The target is a bacterial SH3 domain protein, a peptide-binding protein from Comamonadaceae.

Target sequence: MRVLKRQGKWVQVQDFENDRGWVYAPLTSRTPYHIVKANVANIRTGPGTKYRVIARASRGDLLRTKAKKTGWVKVEQSNGQMGWMSKKLVWGW

Starting antibody Fv, numbered sequentially along each chain: VH: DVQLQESGPGLVKPSQSLSLTCSVTGYGNISDYNYSWIRQFPGNKLEWMGYIYANGRTRFNPSLKSRFSITRDTSKNQFFLKLNSVTTEDTATYYCTRLDKKLKVIAFWGQGTSVTVSS VL: DIQLTQTTSSLSASLGDRVTISCRASQDVDEVFNWYQQKPDGTVKLLIYYASNLYSGVPSRFTASGSGRDYSLAISNLEQEDIATYFCQQTIFLPLTFGGGTKLEIK

This is the structural model for those sequences.
């Protein structure tokens, strides 16, 4: 994701499809985020396909990054749901 | 509950535009659900053509992007496809579909309408 | 684009049999994978969503499994109404794609 400009606590960004949007700035540069690039992305109880799916995210969802493991990231959805996603399904850090 | 019905011409000449209507009946406004067009070629191959989302945004198969559009009329509870510059390769049965809102899977299909493109 | 391959284009079986239809994706689809039934009259119904879940109203003799790239649909105790073509689908990435179909005939 590319930062275009800043207005107060909001930052205009250019996403993976060159669409522009605004995100809350205190969370973008210092709190890492992932954006779902898959059409449908599973969120699991652990970092691996053997772990049970507990939620699903949609393309374009903004997820707060909580932890990383090889090939997997732990994320938090806007509703507070935490879980693990394959890095192949998202962009970000 | 929901029923989807495709309608439109069964025959279109090459280089013309194909226009089809999906009429949606059942509970709720068309603006509350995601819909798609899917076509089936002779020989059974299915191709997803595109989505129209509840918020009105569209996403198209890259293979069709320059020729294809989806629009809607929420007052009539209908959505439409338009495919420009058709060739005989666009001969297919066209289906309109709706996603299950909770599951995010294509769950409801119209009966399909056959379209032949011939000179 | 993700290609889905159903290597068996048609198969023939007897009433009461069990059959298995396979579908292989060109890459990992993370169980974001569905199965559809198309009757001879063109009617299409969702059977299985997310690799193994039976959609509402579908008989329990339909089962499905798979992970990664490899998925299968099994139909037990075949009935006359199961005469149809069966399609796999991935929805993990756009564009959505389908397998080529497996036509089931009953002797």
């Amino acid at each position: 994701m590319r930062v275009l400009k800043r207005q107060g606590k909001w930052v205009q960004v250019q996403d993976f499809e060159n669409d522009r949007g605004w995100v809350y700035a205190p969370l973008t540069s210092r709190t890492p985020y992932h954006i779902v690039k898959a059409n449908v992305a599973n969120i699991r109880t652990g970092p691996g396909t053997k772990y049970r799916v507990i939620a699903r995210a949609s393309r374009g969802d903004l997820l707060r990054t909580k932890a990383k493991k090889t090939g997997w990231v732990k994320v938090e959805q806007s509703n507070g749901q935490m879980g693990w996603m394959s890095k192949k399904l998202v962009w970000g850090w | 509950d929901v029923q989807l019905q495709e309608s439109g011409p069964g025959l279109v000449k090459p280089s013309q535009s194909l226009s089809l209507t999906c009429s949606v009946t059942g509970y709720g406004n068309i603006s509350d659900y995601n819909y798609s067009w899917i076509r089936q070629f002779p020989g059974n191959k299915l191709e997803w053509m595109g989505y129209i989302y509840a918020n009105g945004r569209t996403r198209f198969n890259p293979s069709l992007k320059s020729r294809f559009s989806i629009t809607r009329d929420t007052s009539k509870n209908q959505f439409f496809l338009k495919l420009n510059s058709v060739t005989t390769e666009d001969t297919a049965t066209y289906y309109c579909t709706r996603l299950d809102k909770k599951l995010k899977v294509i769950a409801f299909w119209g009966q399909g309408t056959s379209v032949t493109v011939s000179s | 684009d993700i290609q889905l391959t159903q290597t068996t284009s048609s198969l023939s079986a007897s009433l009461g049999d069990r059959v298995t239809i396979s579908c292989r994706a060109s890459q990992d689809v993370d169980e974001v994978f569905n199965w559809y039934q198309q009757k001879p009259d063109g009617t299409v119904k969702l059977l299985i969503y997310y690799a193994s879940n039976l959609y509402s109203g579908v008989p329990s003799r339909f089962t499905a499994s798979g992970s990664g790239r490899d998925y299968s649909l099994a139909i037990s105790n075949l009935e006359q109404e199961d005469i149809a073509t069966y399609f796999c689908q991935q929805t993990i990435f756009l564009p959505l794609t389908f397998g080529g179909g497996t036509k089931l005939e009953i002797k």

Every structure and binding outcome described here comes from computational prediction rather than measurement.

## Mutant 1: heavy-chain L99N

Heavy-chain L99, in CDR-H3, has no stable contact with the target. Does replacing it with a polar asparagine matter?

The swap is favored by the calculation and enters the parent sequence. N99 makes no lasting contact either, and heavy-chain K104 loses its hydrogen bond to target S58. The contacts do not explain the gain, which may be an indirect effect on the loop.

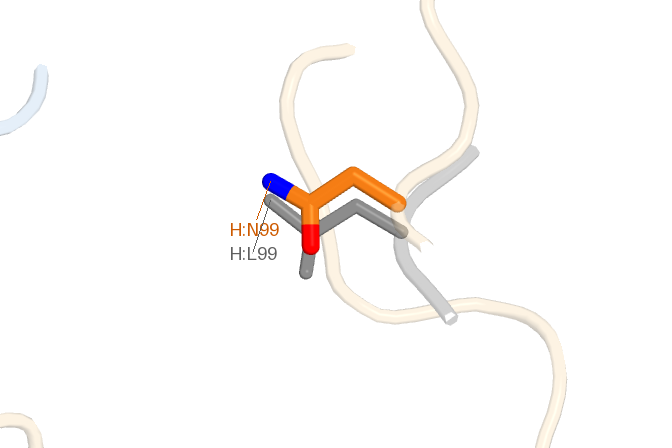
Heavy-chain L99N, with the old side chain in gray and the new in orange; target residues, blue in other close-ups, are too distant to appear. Dashes in these pictures mark polar contacts in a single prediction; only those that persist from model to model count as bonds in the text.

## Mutant 2: light-chain F93G

The ring of light-chain F93, in CDR-L3, rests against target K37, A38 and L89. What happens when glycine takes its place?

This mutant is inferior by the score and is set aside. G93 only grazes target N39, although heavy-chain K104 regains its hydrogen bond to target S58. The likely costs are lost nonpolar contact and a more flexible loop.

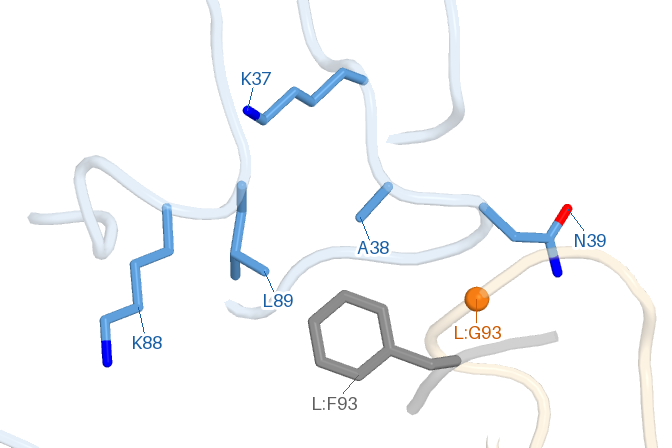
Light-chain F93G, shown with target K37, A38, N39, K88 and L89.

## Mutant 3: light-chain I92M

Light-chain I92, in CDR-L3, forms a backbone-to-backbone hydrogen bond with target N39 and lies against target L89. How does methionine compare?

It is predicted to be deleterious, so I92 stays. M92 keeps both interactions and adds a backbone hydrogen bond with target V40, while heavy-chain R59 gains a salt bridge to target D19. These contacts do not account for the decline. Possibly the branched isoleucine holds the loop's shape better than flexible methionine.

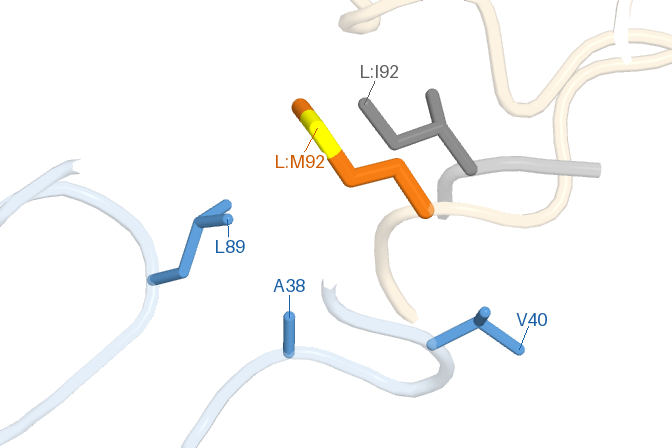
Light-chain I92M beside target A38, V40 and L89.

## Mutant 4: light-chain Y50W

In CDR-L2, light-chain Y50 touches both target V40 and R56. What does the larger ring system of tryptophan do here?

The calculation disfavors it, and the parent sequence keeps tyrosine. W50 still meets target R56 but loses V40, and a salt bridge gained between heavy-chain R59 and target D19 does not compensate. Tyrosine's shape seems better suited to reaching both target residues at once.

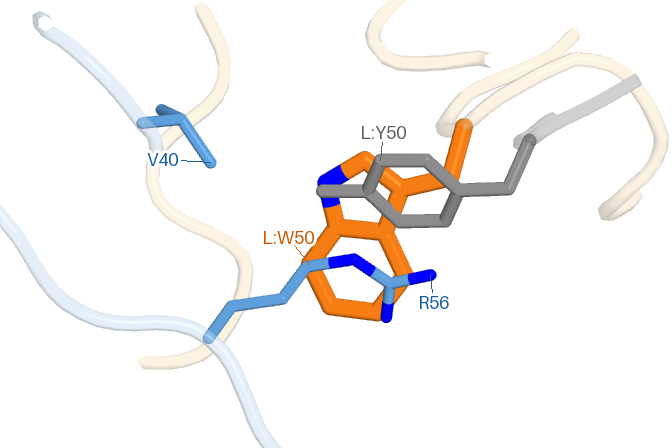
Light-chain Y50W with target V40 and R56.

## Mutant 5: light-chain T91I

Light-chain T91, in CDR-L3, hydrogen-bonds to target N39 through its backbone. What follows from a swap to isoleucine, which is similarly branched but nonpolar?

The mutant is superior by the score and becomes the parent sequence. I91 keeps the backbone bond and also settles against target V40, while the hydrogen bond from heavy-chain K104 to target S58 returns. The added hydrophobic contact with valine is a plausible source of the gain.

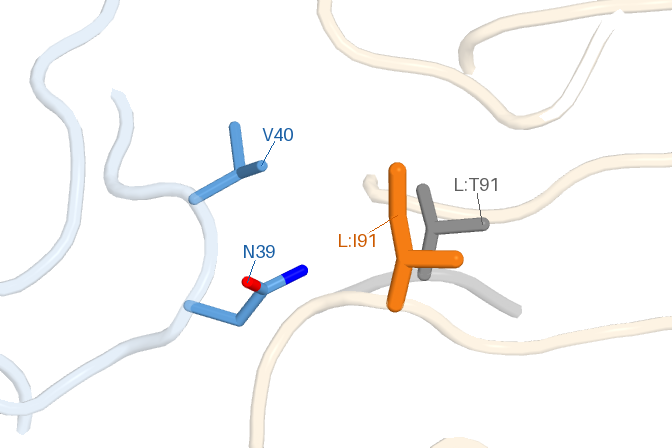
Light-chain T91I next to target N39 and V40.

## Mutant 6: heavy-chain R57N

Heavy-chain R57, in CDR-H2, forms a salt bridge with target D19. How does the design respond to a shorter, uncharged asparagine?

The swap is predicted to be neutral and is not carried forward. N57 has no persistent contact with the target, so the salt bridge appears dispensable. Ion pairs often contribute little overall, because water stabilizes the separated charges well.

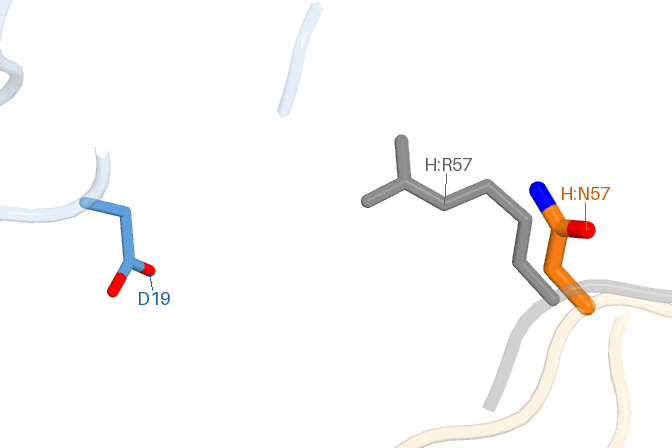
Heavy-chain R57N and target D19.

## Mutant 7: light-chain F93L

Light-chain F93 covers target K37, A38 and L89. What is the effect of leucine, which is hydrophobic but has no ring?

The two are about level by the score, and F93 remains. L93 contacts only target A38, and light-chain I91 loses touch with target V40. Given the result with glycine, this suggests that position 93 benefits from a substantial side chain but does not require an aromatic one.

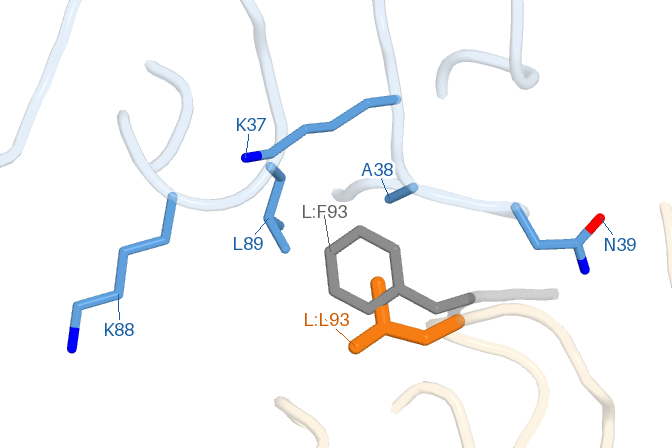
Light-chain F93L among target K37, A38, N39, K88 and L89.

## Mutant 8: light-chain L94Y

Light-chain L94, in CDR-L3, leans on target N39. How does tyrosine, with its ring and hydroxyl group, fare in that spot?

Tyrosine is disfavored by the calculation and is dropped. Y94 stays against target N39, hydrogen-bonds to it and reaches target R59, but light-chain I91 no longer meets target V40. The ring may shift how CDR-L3 sits, at a cost that outweighs the new contacts.

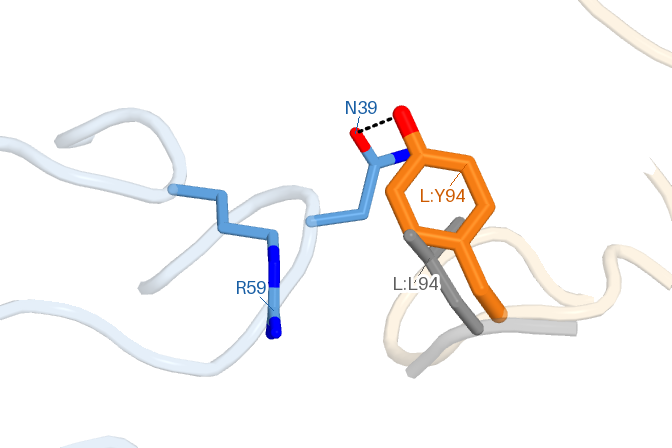
Light-chain L94Y with target N39 and R59.

## Mutant 9: light-chain Y50D

Light-chain Y50 lies against target V40 and the positively charged target R56. What if a negatively charged aspartate replaces it?

The swap is predicted to be strongly deleterious, leaving the parent sequence unchanged. D50 does form a salt bridge with target R56, and light-chain D28 gains one with target K88, but the ring's packing against target V40 and R56 is gone. Along with the tryptophan result, this suggests that a well-fitted surface matters more here than paired charges.

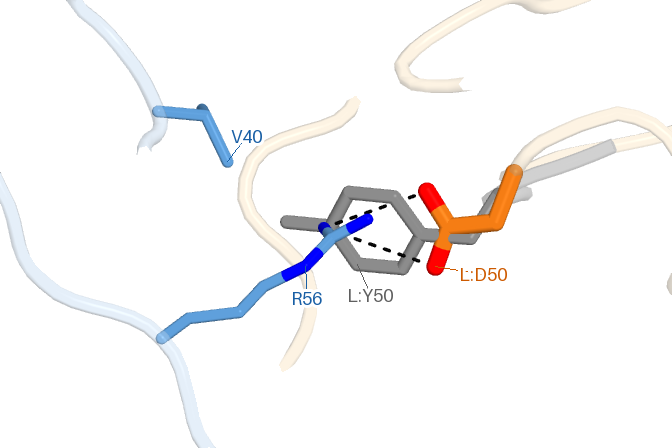
Light-chain Y50D near target V40 and R56.

## Mutant 10: light-chain I91P

Light-chain I91 holds target N39 through a backbone hydrogen bond and touches target V40. What does proline do at this position?

By the score it is far inferior, so I91 is retained. P91 preserves the bond to target N39 but loses the V40 contact. Proline also restricts backbone angles, and strain in CDR-L3 could explain why the penalty is so large.

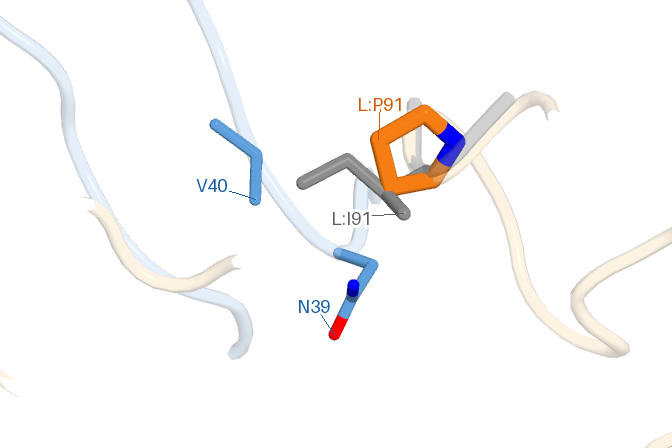
Light-chain I91P beside target N39 and V40.

## Mutant 11: light-chain I91S

Suppose light-chain I91, with its backbone bond to target N39 and its contact with target V40, becomes a small, polar serine. How does that mutant rank?

The calculation disfavors it, though less than proline, and it is discarded. S91 keeps only the backbone bond. Since serine lacks proline's constraints, the result suggests that the side chain's own contact with the target has value.

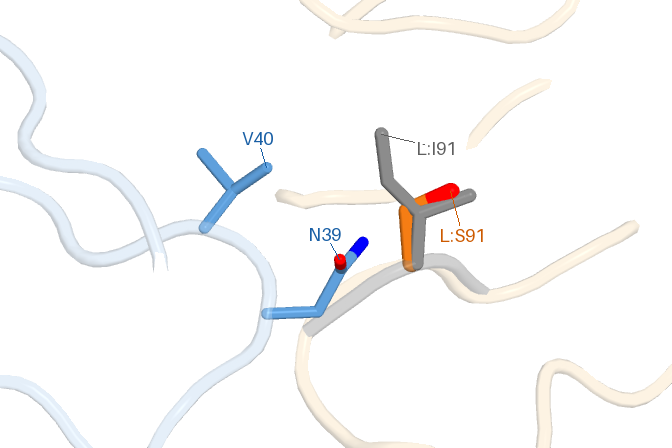
Light-chain I91S with target N39 and V40.

## Mutant 12: light-chain I91N

Asparagine is polar too, but longer than serine. What happens when it replaces light-chain I91 against target N39 and V40?

The predicted effect is neutral, and isoleucine keeps its place. N91 gives up target V40 but adds a side-chain hydrogen bond to target N39 alongside the backbone one, while heavy-chain K104 comes to rest on V40. These gains may offset the loss, so position 91 apparently can work through either polar or nonpolar contact.

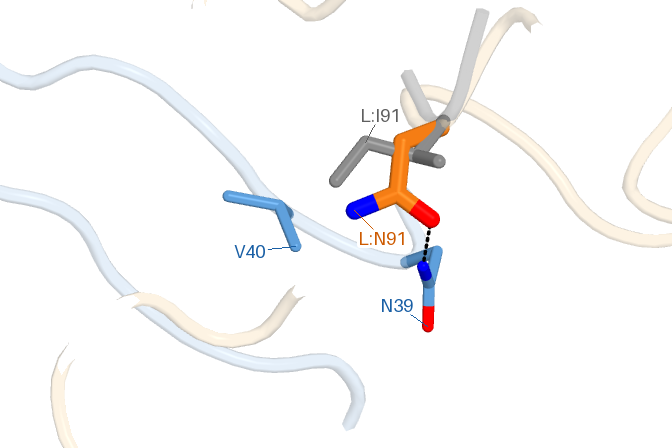
Light-chain I91N alongside target N39 and V40.

## Mutant 13: light-chain V32W

Light-chain V32, in CDR-L1, also sits against target V40. What comes of enlarging it to tryptophan?

This swap is heavily disfavored by the calculation and is not adopted. The prediction finds no reliable arrangement of the complex, so no contacts can be assigned to W32. One reasonable inference is that the space around target V40 is too tight for so large a side chain.

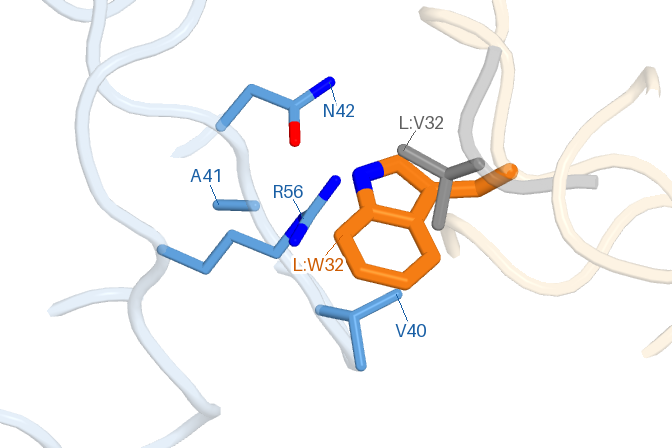
Light-chain V32W, shown with target V40, A41, N42 and R56.

## Mutant 14: light-chain V32T

Threonine resembles valine, with a hydroxyl in place of one methyl group. How does it behave as a replacement for light-chain V32 against target V40?

The calculation has no clear preference, so V32 stays. T32 maintains the contact with target V40, which heavy-chain K104 now touches as well. Set beside tryptophan, this suggests that compact size counts for more here than strict hydrophobicity.

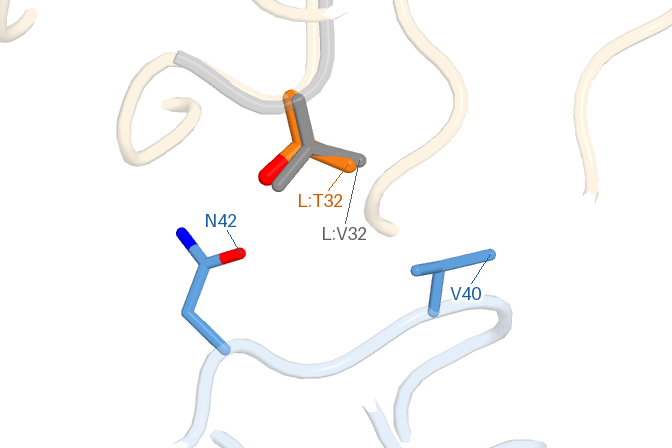
Light-chain V32T near target V40 and N42.

## Mutant 15: light-chain D30E

Light-chain D30, in CDR-L1, hydrogen-bonds to target N42 through both backbone and side chain, and forms a salt bridge with target R44. What does lengthening it to glutamate change?

The swap is predicted to be beneficial and joins the parent sequence. E30 retains all these interactions and also touches target T49. The extra methylene probably lets it reach more of the surface without giving up its polar partners.

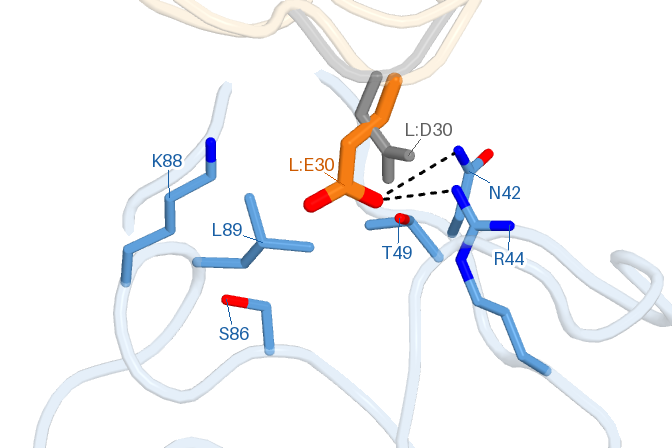
Light-chain D30E with target N42, R44, T49, S86, K88 and L89.

## Mutant 16: light-chain L94H

Light-chain L94 still rests on target N39. How does histidine, a smaller aromatic residue than tyrosine, perform there?

It is inferior to the parent sequence by the score and is left out. H94 both touches and hydrogen-bonds to target N39, and heavy-chain R59 comes into contact with target R59. As with tyrosine, an added hydrogen bond brings no net gain, hinting that rigid rings fit this site poorly.

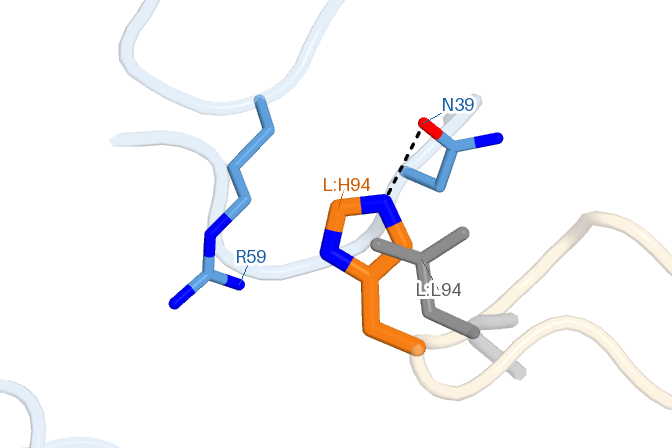
Light-chain L94H beside target N39 and R59.

## Mutant 17: light-chain L94E

What if light-chain L94, in contact with target N39, instead becomes a flexible, negatively charged glutamate?

The swap is predicted to be neutral, and leucine is kept. E94 only brushes target N39 and R59, so close packing at this position seems unnecessary. Heavy-chain R59 again meets target R59, which makes that like-charge contact unlikely to be the sole cause of histidine's penalty.

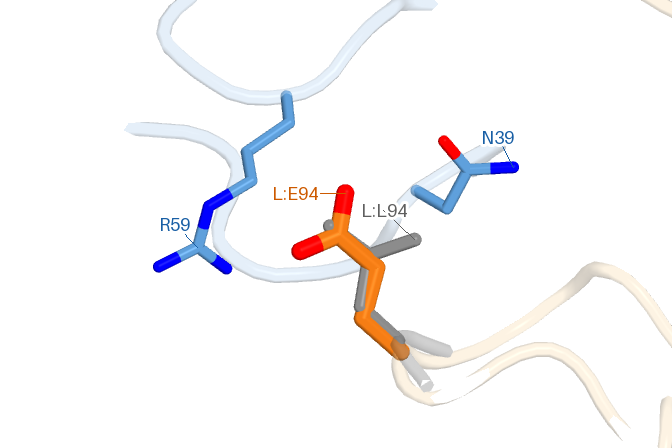
Light-chain L94E near target N39 and R59.

## The resulting design and what the target wants

The best design overall is mutant 15, which carries heavy-chain L99N with light-chain T91I and D30E. It is far superior to the starting design by the score, and its interface is predicted with confidence.

Final sequence: VH: DVQLQESGPGLVKPSQSLSLTCSVTGYGNISDYNYSWIRQFPGNKLEWMGYIYANGRTRFNPSLKSRFSITRDTSKNQFFLKLNSVTTEDTATYYCTRNDKKLKVIAFWGQGTSVTVSS VL: DIQLTQTTSSLSASLGDRVTISCRASQDVEEVFNWYQQKPDGTVKLLIYYASNLYSGVPSRFTASGSGRDYSLAISNLEQEDIATYFCQQIIFLPLTFGGGTKLEIK

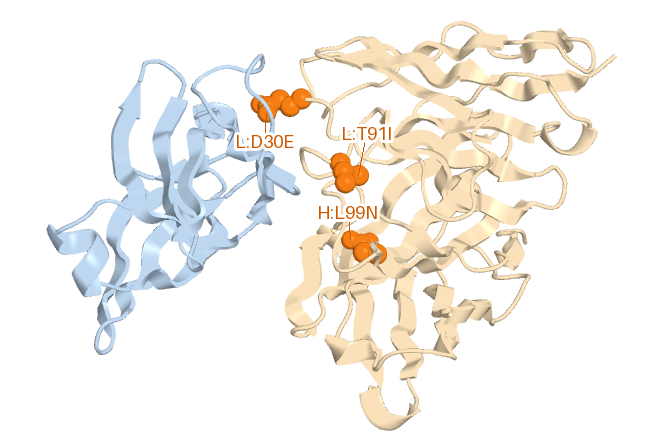
The whole final complex, with the target in pale blue, the binder in pale orange and the side chains that differ from the start as orange spheres.

In the predictions, the light chain carries most of the interface, gathered around target N39 and V40. The backbones of light-chain residues 91 and 92 hydrogen-bond to N39, while light-chain V32, Y50 and I91 surround V40. Nearby, light-chain E30 engages target N42, R44 and T49, and light-chain E31 also pairs with R44. Heavy-chain K104 contacts target R56 and S58, and heavy-chain R59 forms salt bridges with target E17 and D19, though no swap tests these two positions or light-chain E31.

On the light chain, the predictions favor glutamate at 30, a compact valine or threonine at 32, and tyrosine at 50. In CDR-L3 they favor a side chain that makes its own target contact at 91, such as isoleucine or asparagine, followed by isoleucine at 92, a sizable hydrophobic residue at 93, and leucine or glutamate at 94. On the heavy chain, they prefer asparagine to leucine at 99 and do not require the salt bridge at 57.

The light-chain swaps most strongly disfavored are V32W, Y50D and I91P. The predictions also argue against tryptophan at 50, serine at 91, methionine at 92, glycine at 93, and tyrosine or histidine at 94. Several of these add a hydrogen bond or salt bridge and still rank lower, so what the predictions favor at this interface is a modest extension of contact that preserves the existing fit.